The target was an HxlR-type helix-turn-helix domain protein from Actinomycetes: MAARGGCKAVVADKWSMRVVSDLGAGPRRFTDLKRGLEGISQRMLTVTLRSLERDGIVTRTVLQVMPPNVTYELTPMGTAMLEAATPLLRWSTDYLPRITEARADYDARPGD

The starting design was a 77-residue, three-helix minibinder: SFARLMKYFFVYVGLKLAEKLGLTPEEVDEYDRLIEEAYRAAQAREEAGEPDEEKTVRIFLNAFLRFLDYLAAHRAA

Predicted structure:
């Protein structure tokens, strides 16, 4: 049972995180997000934004102007999540070549 | 839930890692598999009434490190 929903859940979570990544550059309107997320349907983007809002990662702001201006932006929690990822990404990109080099040195030892 | 939050975090990390390292579709699929496996393991602990944030973090970190090991081996071949 758990495995059956895995692929769909991963796709939905990927759209959520692509939205979050785009909002890292600042507030966006719905049409701006849809244009920047090639391949996303309007329905999928609507569902995605609702889920992120429910989870407290994104907030929707309505400016009282004519016509009304609706924008989405990261909450402080959403911004903190992006900032927390930076050192892990840096470490990972540094680590990968070191493990490759270490394995090459090990495999080159005599007697194998 | 905490498992869900950790999954969001590692899905984001995966997207950025794929961009930075130019991961192939096969490599991305392996990452997704390992993270989904970690999520289900952590979720099962929560549903059994045994939530443990430290253990959840370790489950996801182990999956992430296994991916880096896979990637090193995959690209060496």
């Amino acid at each position: 049972m758990a495995a059956r929903g895995g692929c769909k859940a991963v796709v939905a979570d990927k759209w959520s995180m692509r939205v979050v990544s785009d909002l890292g550059a600042g507030p966006r309107r719905f049409t701006d997000l849809k244009r920047g997320l090639e391949g996303i349907s309007q329905r999928m983007l609507t569902v995605t934004l609702r889920s992120l809002e429910r989870d407290g990662i994104v907030t929707r702001t309505v400016l009282q102007v004519m016509p009304p201006n609706v924008t989405y932006e990261l909450t402080p929690m959403g911004t903190a999540m992006l900032e927390a990822a930076t050192p892990l990404l840096r470490w990972s990109t540094d680590y990968l070549p070191r493990i490759t080099e270490a394995r090459a040195d090990y495999d080159a030892r005599p007697g194998d | 839930s905490f498992a869900r939050l950790m999954k969001y975090f590692f899905v984001y990390v995966g997207l950025k890692l794929a961009e930075k390292l130019g991961l192939t579709p096969e490599e991305v699929d392996e990452y997704d598999r390992l993270i989904e496996e970690a999520y289900r393991a952590a979720q099962a602990r929560e549903e059994a009434g045994e939530p443990d944030e430290e253990k959840t973090v370790r489950i996801f970190l182990n999956a992430f490190l296994r991916f880096l090991d896979y990637l090193a081996a995959h690209r060496a071949a």

The site was mostly helical, with charged target residues (Asp13, Lys14, Asp55, Arg103) and hydrophobic ones (Met17, Leu88, Leu89, Trp91). All structures and outcomes here were computed, and nothing was measured in an assay. Each design applied swaps to the best binder so far, the baseline.

## Design 1

Swapping tyrosine 8 to isoleucine and aspartate 32 to tyrosine made predicted affinity fall sharply. No reliable pose emerged. Tyr8 had hydrogen-bonded to target Asp55, and Asp32 had paired with target Lys14, so losing these polar links may have mattered.

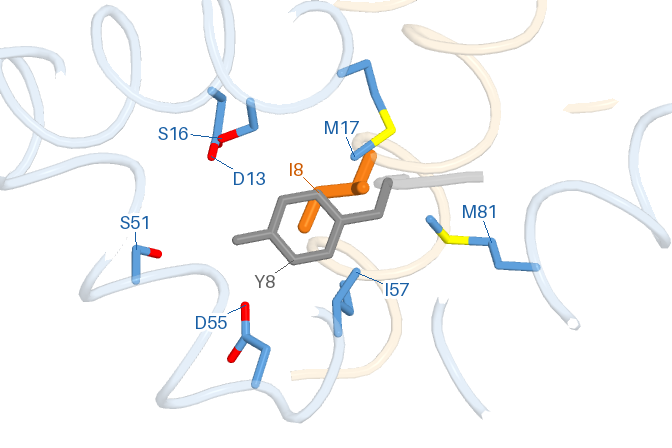
Tyrosine 8 to isoleucine near target Met17, Asp55 and Ile57, with old side chain gray, new orange and target blue. In every panel, a dashed line is a polar contact in that particular model; the discussion ignores those that don't recur across predictions.

## Design 2

Tyrosine 12 to glutamine with leucine 21 to isoleucine ranked far lower. The binder could not be placed confidently. Tyr12 had lain against target Met17, Ser21, Leu82 and Ala85, a surface glutamine would probably cover poorly, while Leu21 had touched target Thr93.

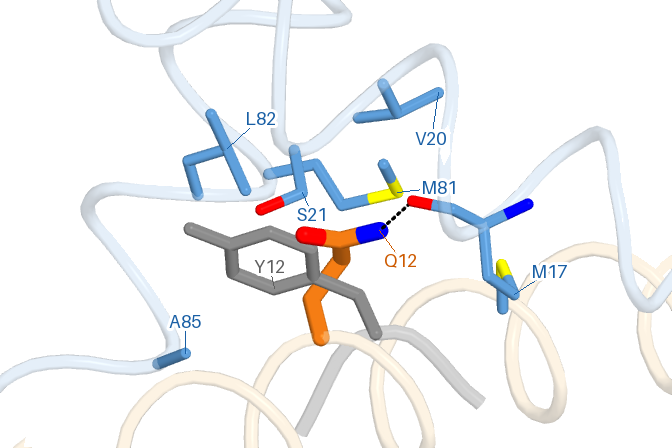
Tyrosine 12 to glutamine near target Met17, Ser21 and Leu82.

## Design 3

Phenylalanine 9 to methionine plus alanine 72 to histidine was predicted to be harmful. Met9 traded the ring's packing on target Ala84, Ala85 and Leu88 for Met81. His72 gained a hydrogen bond to target Arg103, but binder Arg4 lost its salt bridge to target Asp13.

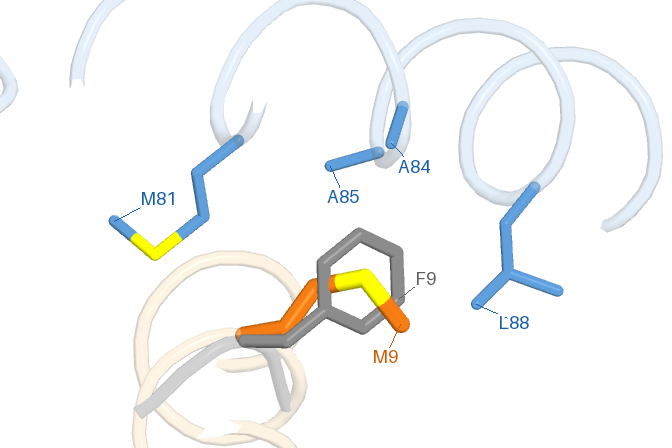
Phenylalanine 9 to methionine near target Met81, Ala84 and Leu88.

## Design 4

With arginine 4 to lysine and leucine 15 to phenylalanine, the modelled interaction got much weaker. The pose was uncertain. Lysine kept the charge that had faced target Asp13, while phenylalanine may have fitted poorly where Leu15 had met target Met17 and Arg18.

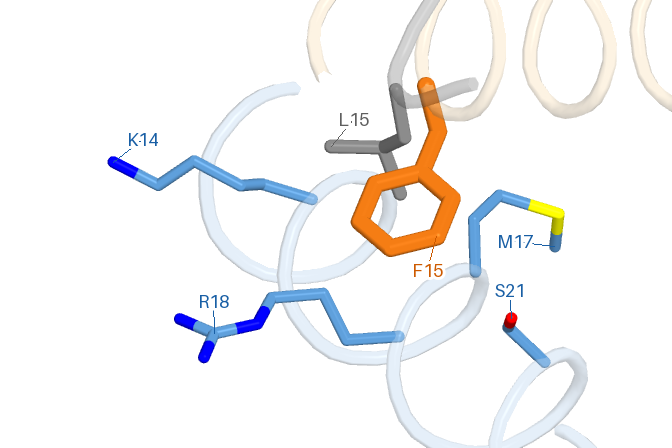
Leucine 15 to phenylalanine near target Met17 and Arg18.

## Design 5

Lysine 7 to glutamate and leucine 17 to tyrosine were together predicted to be very harmful. There was no trustworthy pose, but an acid replacing Lys7 could have repelled its former partner, target Asp13. Tyrosine also added bulk where Leu17 had touched target Leu89.

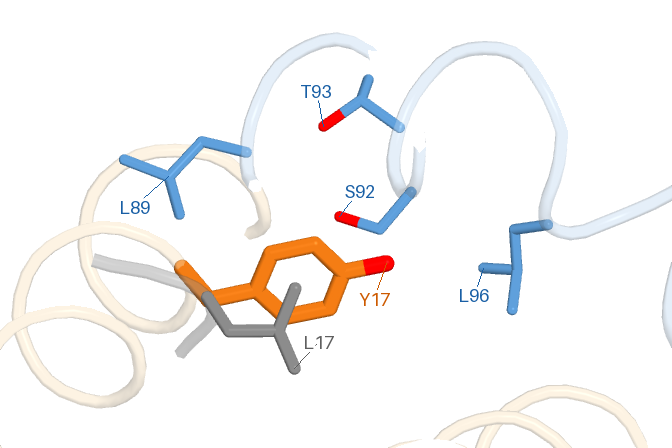
Leucine 17 to tyrosine near target Leu89 and Thr93.

## Design 6

Arginine 4 to phenylalanine, lysine 7 to aspartate, lysine 16 to alanine and leucine 71 to arginine ranked far lower. No dependable pose formed. The swaps removed the binder's positive partners for target Asp13 and altered residues that had packed on target Leu89 and Leu96.

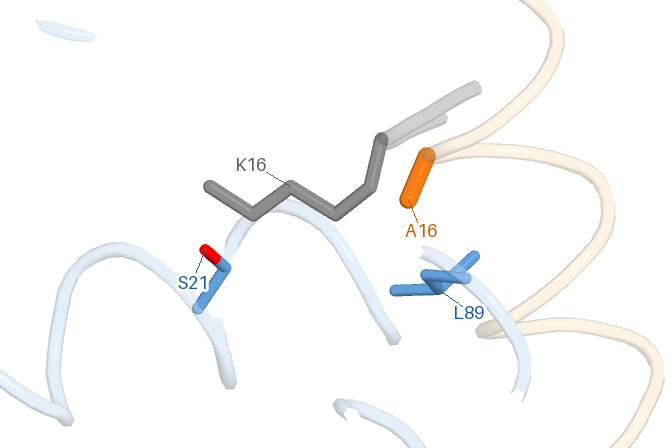
Lysine 16 to alanine near target Ser21 and Leu89.

## Design 7

Proline 51 to glutamate with phenylalanine 64 to histidine raised predicted affinity, and both entered the baseline. His64 kept a ring against target Leu88 and turned simple packing on target Ser92 into a hydrogen bond. That plausibly helped, although a contribution from Glu51, in a loop without steady target contact, could not be excluded.

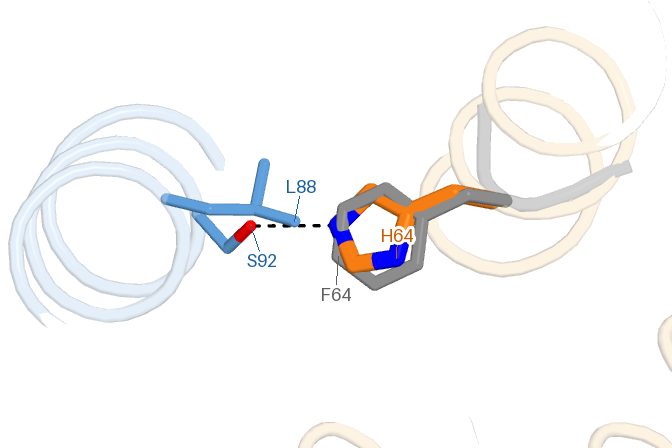
Phenylalanine 64 to histidine near target Leu88 and Ser92.

## Design 8

After aspartate 32 to asparagine and leucine 65 to methionine, the binder was predicted to bind much more weakly. Met65 still packed on target Trp91, but neutral Asn32 lost the salt bridge to target Lys14, as binder Val11 lost its packing there. The missing charge seemed the likelier cause.

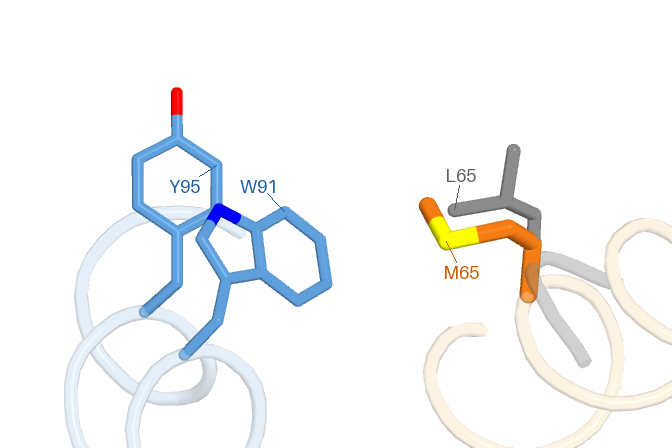
Leucine 65 to methionine near target Trp91 and Tyr95.

## Design 9

Leucine 15 to alanine plus valine 28 to leucine weakened the modelled interaction greatly. The pose was unresolved. Alanine probably could not replace leucine's packing on target Met17 and Arg18, and Val28, which had only grazed target Lys14, grew larger.

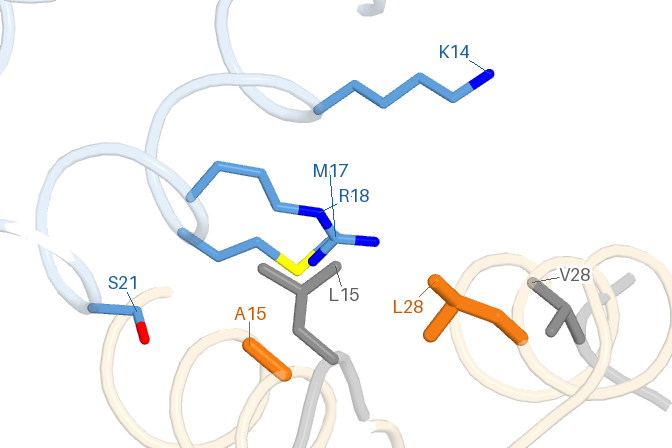
Leucine 15 to alanine and valine 28 to leucine near target Lys14, Met17 and Arg18.

## Design 10

Methionine 6 to leucine, tyrosine 8 to lysine, lysine 16 to arginine and lysine 20 to isoleucine ranked higher, and all were carried forward. Lys8 let go of target Ile57 but stayed on Met17 and replaced the hydrogen bond to Asp55 with a salt bridge, a possible source of the gain. Arg16 still touched target Leu89, Ile20 retained only target Thr93, and Leu6 made no steady contact.

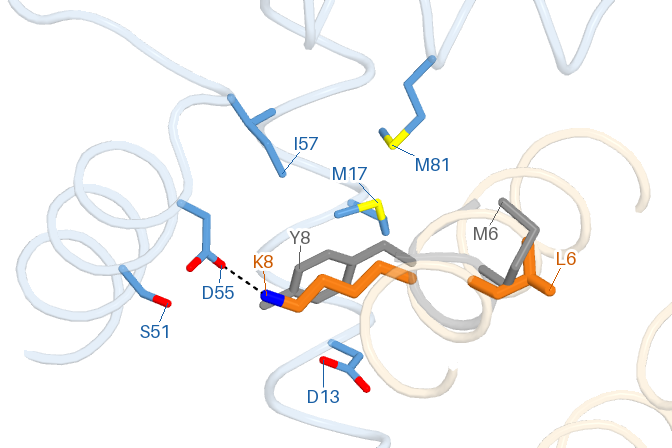
Tyrosine 8 to lysine and methionine 6 to leucine, with target Asp13, Met17 and Asp55.

## Design 11

Lysine 7 to leucine with aspartate 29 to glutamate was predicted to bind more tightly, and became the baseline. Leu7 gave up the salt bridge to target Asp13 and packed on target Ala9, while Glu29 had no lasting contact. Binder Val11 and Ile35 gained target Val10, and binder Glu36 gained target Cys7. Binder Arg4 and Lys8 paired with Asp13, perhaps making Lys7's charge dispensable.

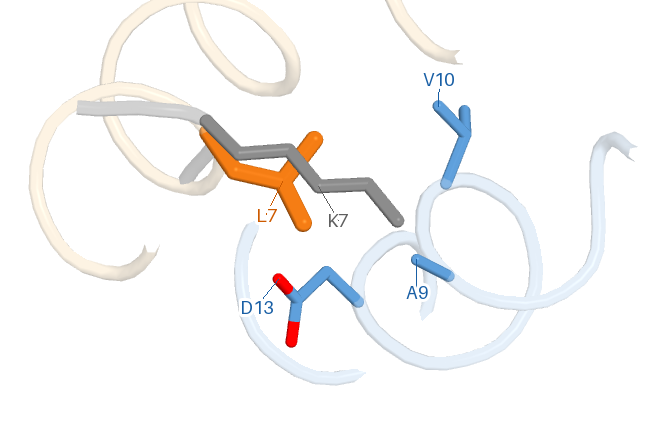
Lysine 7 to leucine near target Ala9, Val10 and Asp13.

## Design 12

Arginine 4 to lysine, aspartate 32 to alanine, glutamate 36 to leucine and aspartate 69 to serine sent predicted affinity far down. Lys4 still paired with target Asp13. Removing the binder's acids, however, cost salt bridges to target Lys14 and Arg103, along with Glu36's hydrogen bonds to the backbone of target Ala9 and Val10.

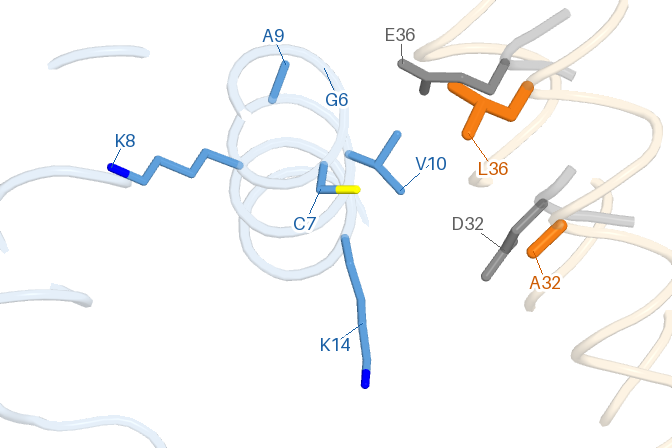
Glutamate 36 to leucine and aspartate 32 to alanine near target Ala9, Val10 and Lys14.

## Design 13

Lysine 8 to arginine, phenylalanine 9 to isoleucine, tyrosine 12 to phenylalanine and arginine 33 to glutamate ranked much lower. Arg8 kept target Asp55 but lost Asp13, and Ile9 shifted from target Ala84 toward Met81. Phe12 preserved tyrosine's packing, and Glu33 settled against target Cys7. These modest shifts did not clearly explain so large a drop.

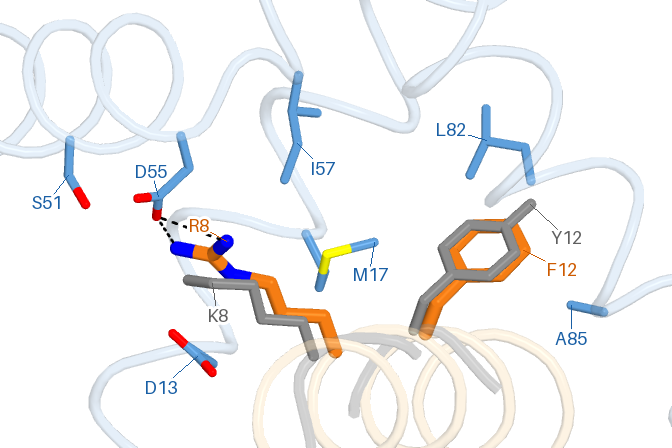
Lysine 8 to arginine and tyrosine 12 to phenylalanine near target Asp13, Met17 and Asp55.

## Design 14

The modelled interaction got far weaker with glutamate 36 to arginine and tyrosine 39 to alanine. Arg36 touched only target Val10 and lost the backbone hydrogen bonds, while Ala39 no longer reached target Ala9. Binder Leu7, Val11 and Asp32 also lost packing here, suggesting that the whole patch loosened.

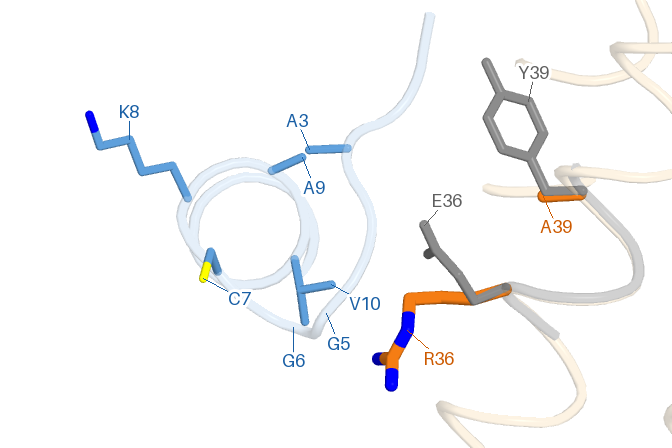
Glutamate 36 to arginine and tyrosine 39 to alanine near target Cys7, Ala9 and Val10.

## Design 15

Lysine 8 to phenylalanine, phenylalanine 10 to isoleucine, glutamate 36 to tryptophan and leucine 65 to isoleucine were predicted to be strongly harmful. Phe8 packed broadly around target Met17 and Ile57 but forfeited the salt bridges, and Trp36 lacked glutamate's backbone hydrogen bonds. Ile10 and Ile65 only brushed target Leu88 and Trp91, respectively.

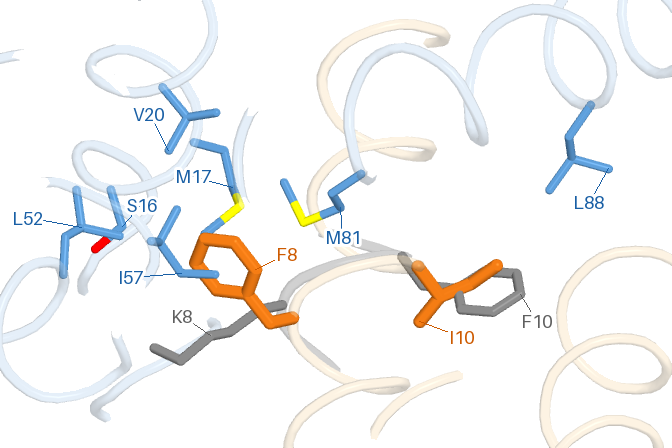
Lysine 8 to phenylalanine and phenylalanine 10 to isoleucine near target Met17, Ile57 and Leu88.

## Design 16

Predicted affinity fell steeply with aspartate 32 to leucine and leucine 68 to serine. No convincing pose remained. Leu32 could not form the salt bridge to target Lys14, and serine was probably too small and polar to replace Leu68 against target Trp91, Ser92 and Tyr95.

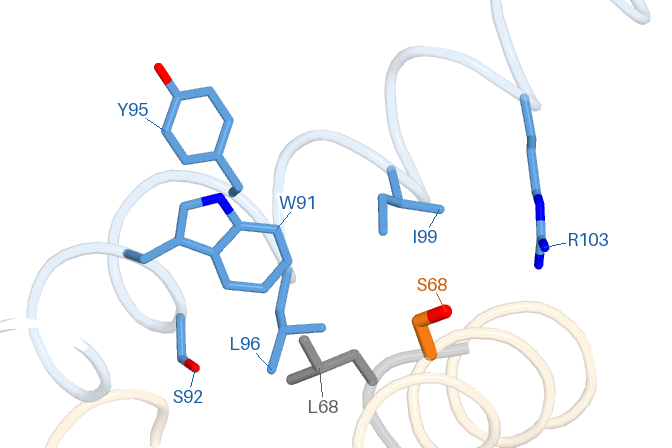
Leucine 68 to serine near target Trp91, Ser92 and Tyr95.

## The resulting binder

Design 11, which included the swaps from designs 7 and 10, was the best overall. It ranked far higher than the start and had a confidently predicted interface: SFARLLLKFFVYVGLRLAEILGLTPEEVEEYDRLIEEAYRAAQAREEAGEEDEEKTVRIFLNAHLRFLDYLAAHRAA

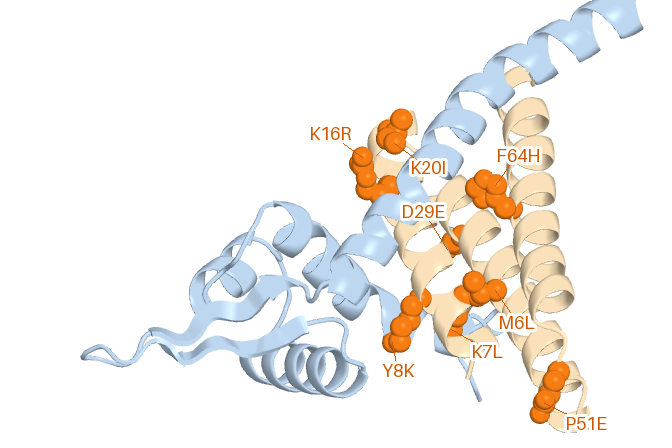
The final complex, with target pale blue, binder pale orange and side chains differing from the start as orange spheres.

## What the target wanted

Swaps always came in groups, so preferences at individual positions were inferences. The predictions favored a hydrophobic face on the binder's first helix: aromatic rings at 9, 10 and 12 against target Ala84, Ala85, Leu88 and Met17, with Val11, Leu15 and Leu17 alongside and Leu7 on target Ala9. On the third helix, they favored Leu65 and Leu68 against target Trp91, and His64 hydrogen-bonding to target Ser92.

Around that face, they favored matched polar groups: binder Arg4 and Lys8 for target Asp13, with Lys8 also reaching Asp55, binder Asp32 for target Lys14, Glu36 for the backbone of target Ala9 and Val10, and Asp69 for target Arg103.

The clearest thing to avoid was replacing binder Asp32 or Glu36, since every such design ranked far lower. The predictions also disfavored designs with an acid at binder position 7, a larger or smaller residue at 15, or packing in place of the salt bridges at 8.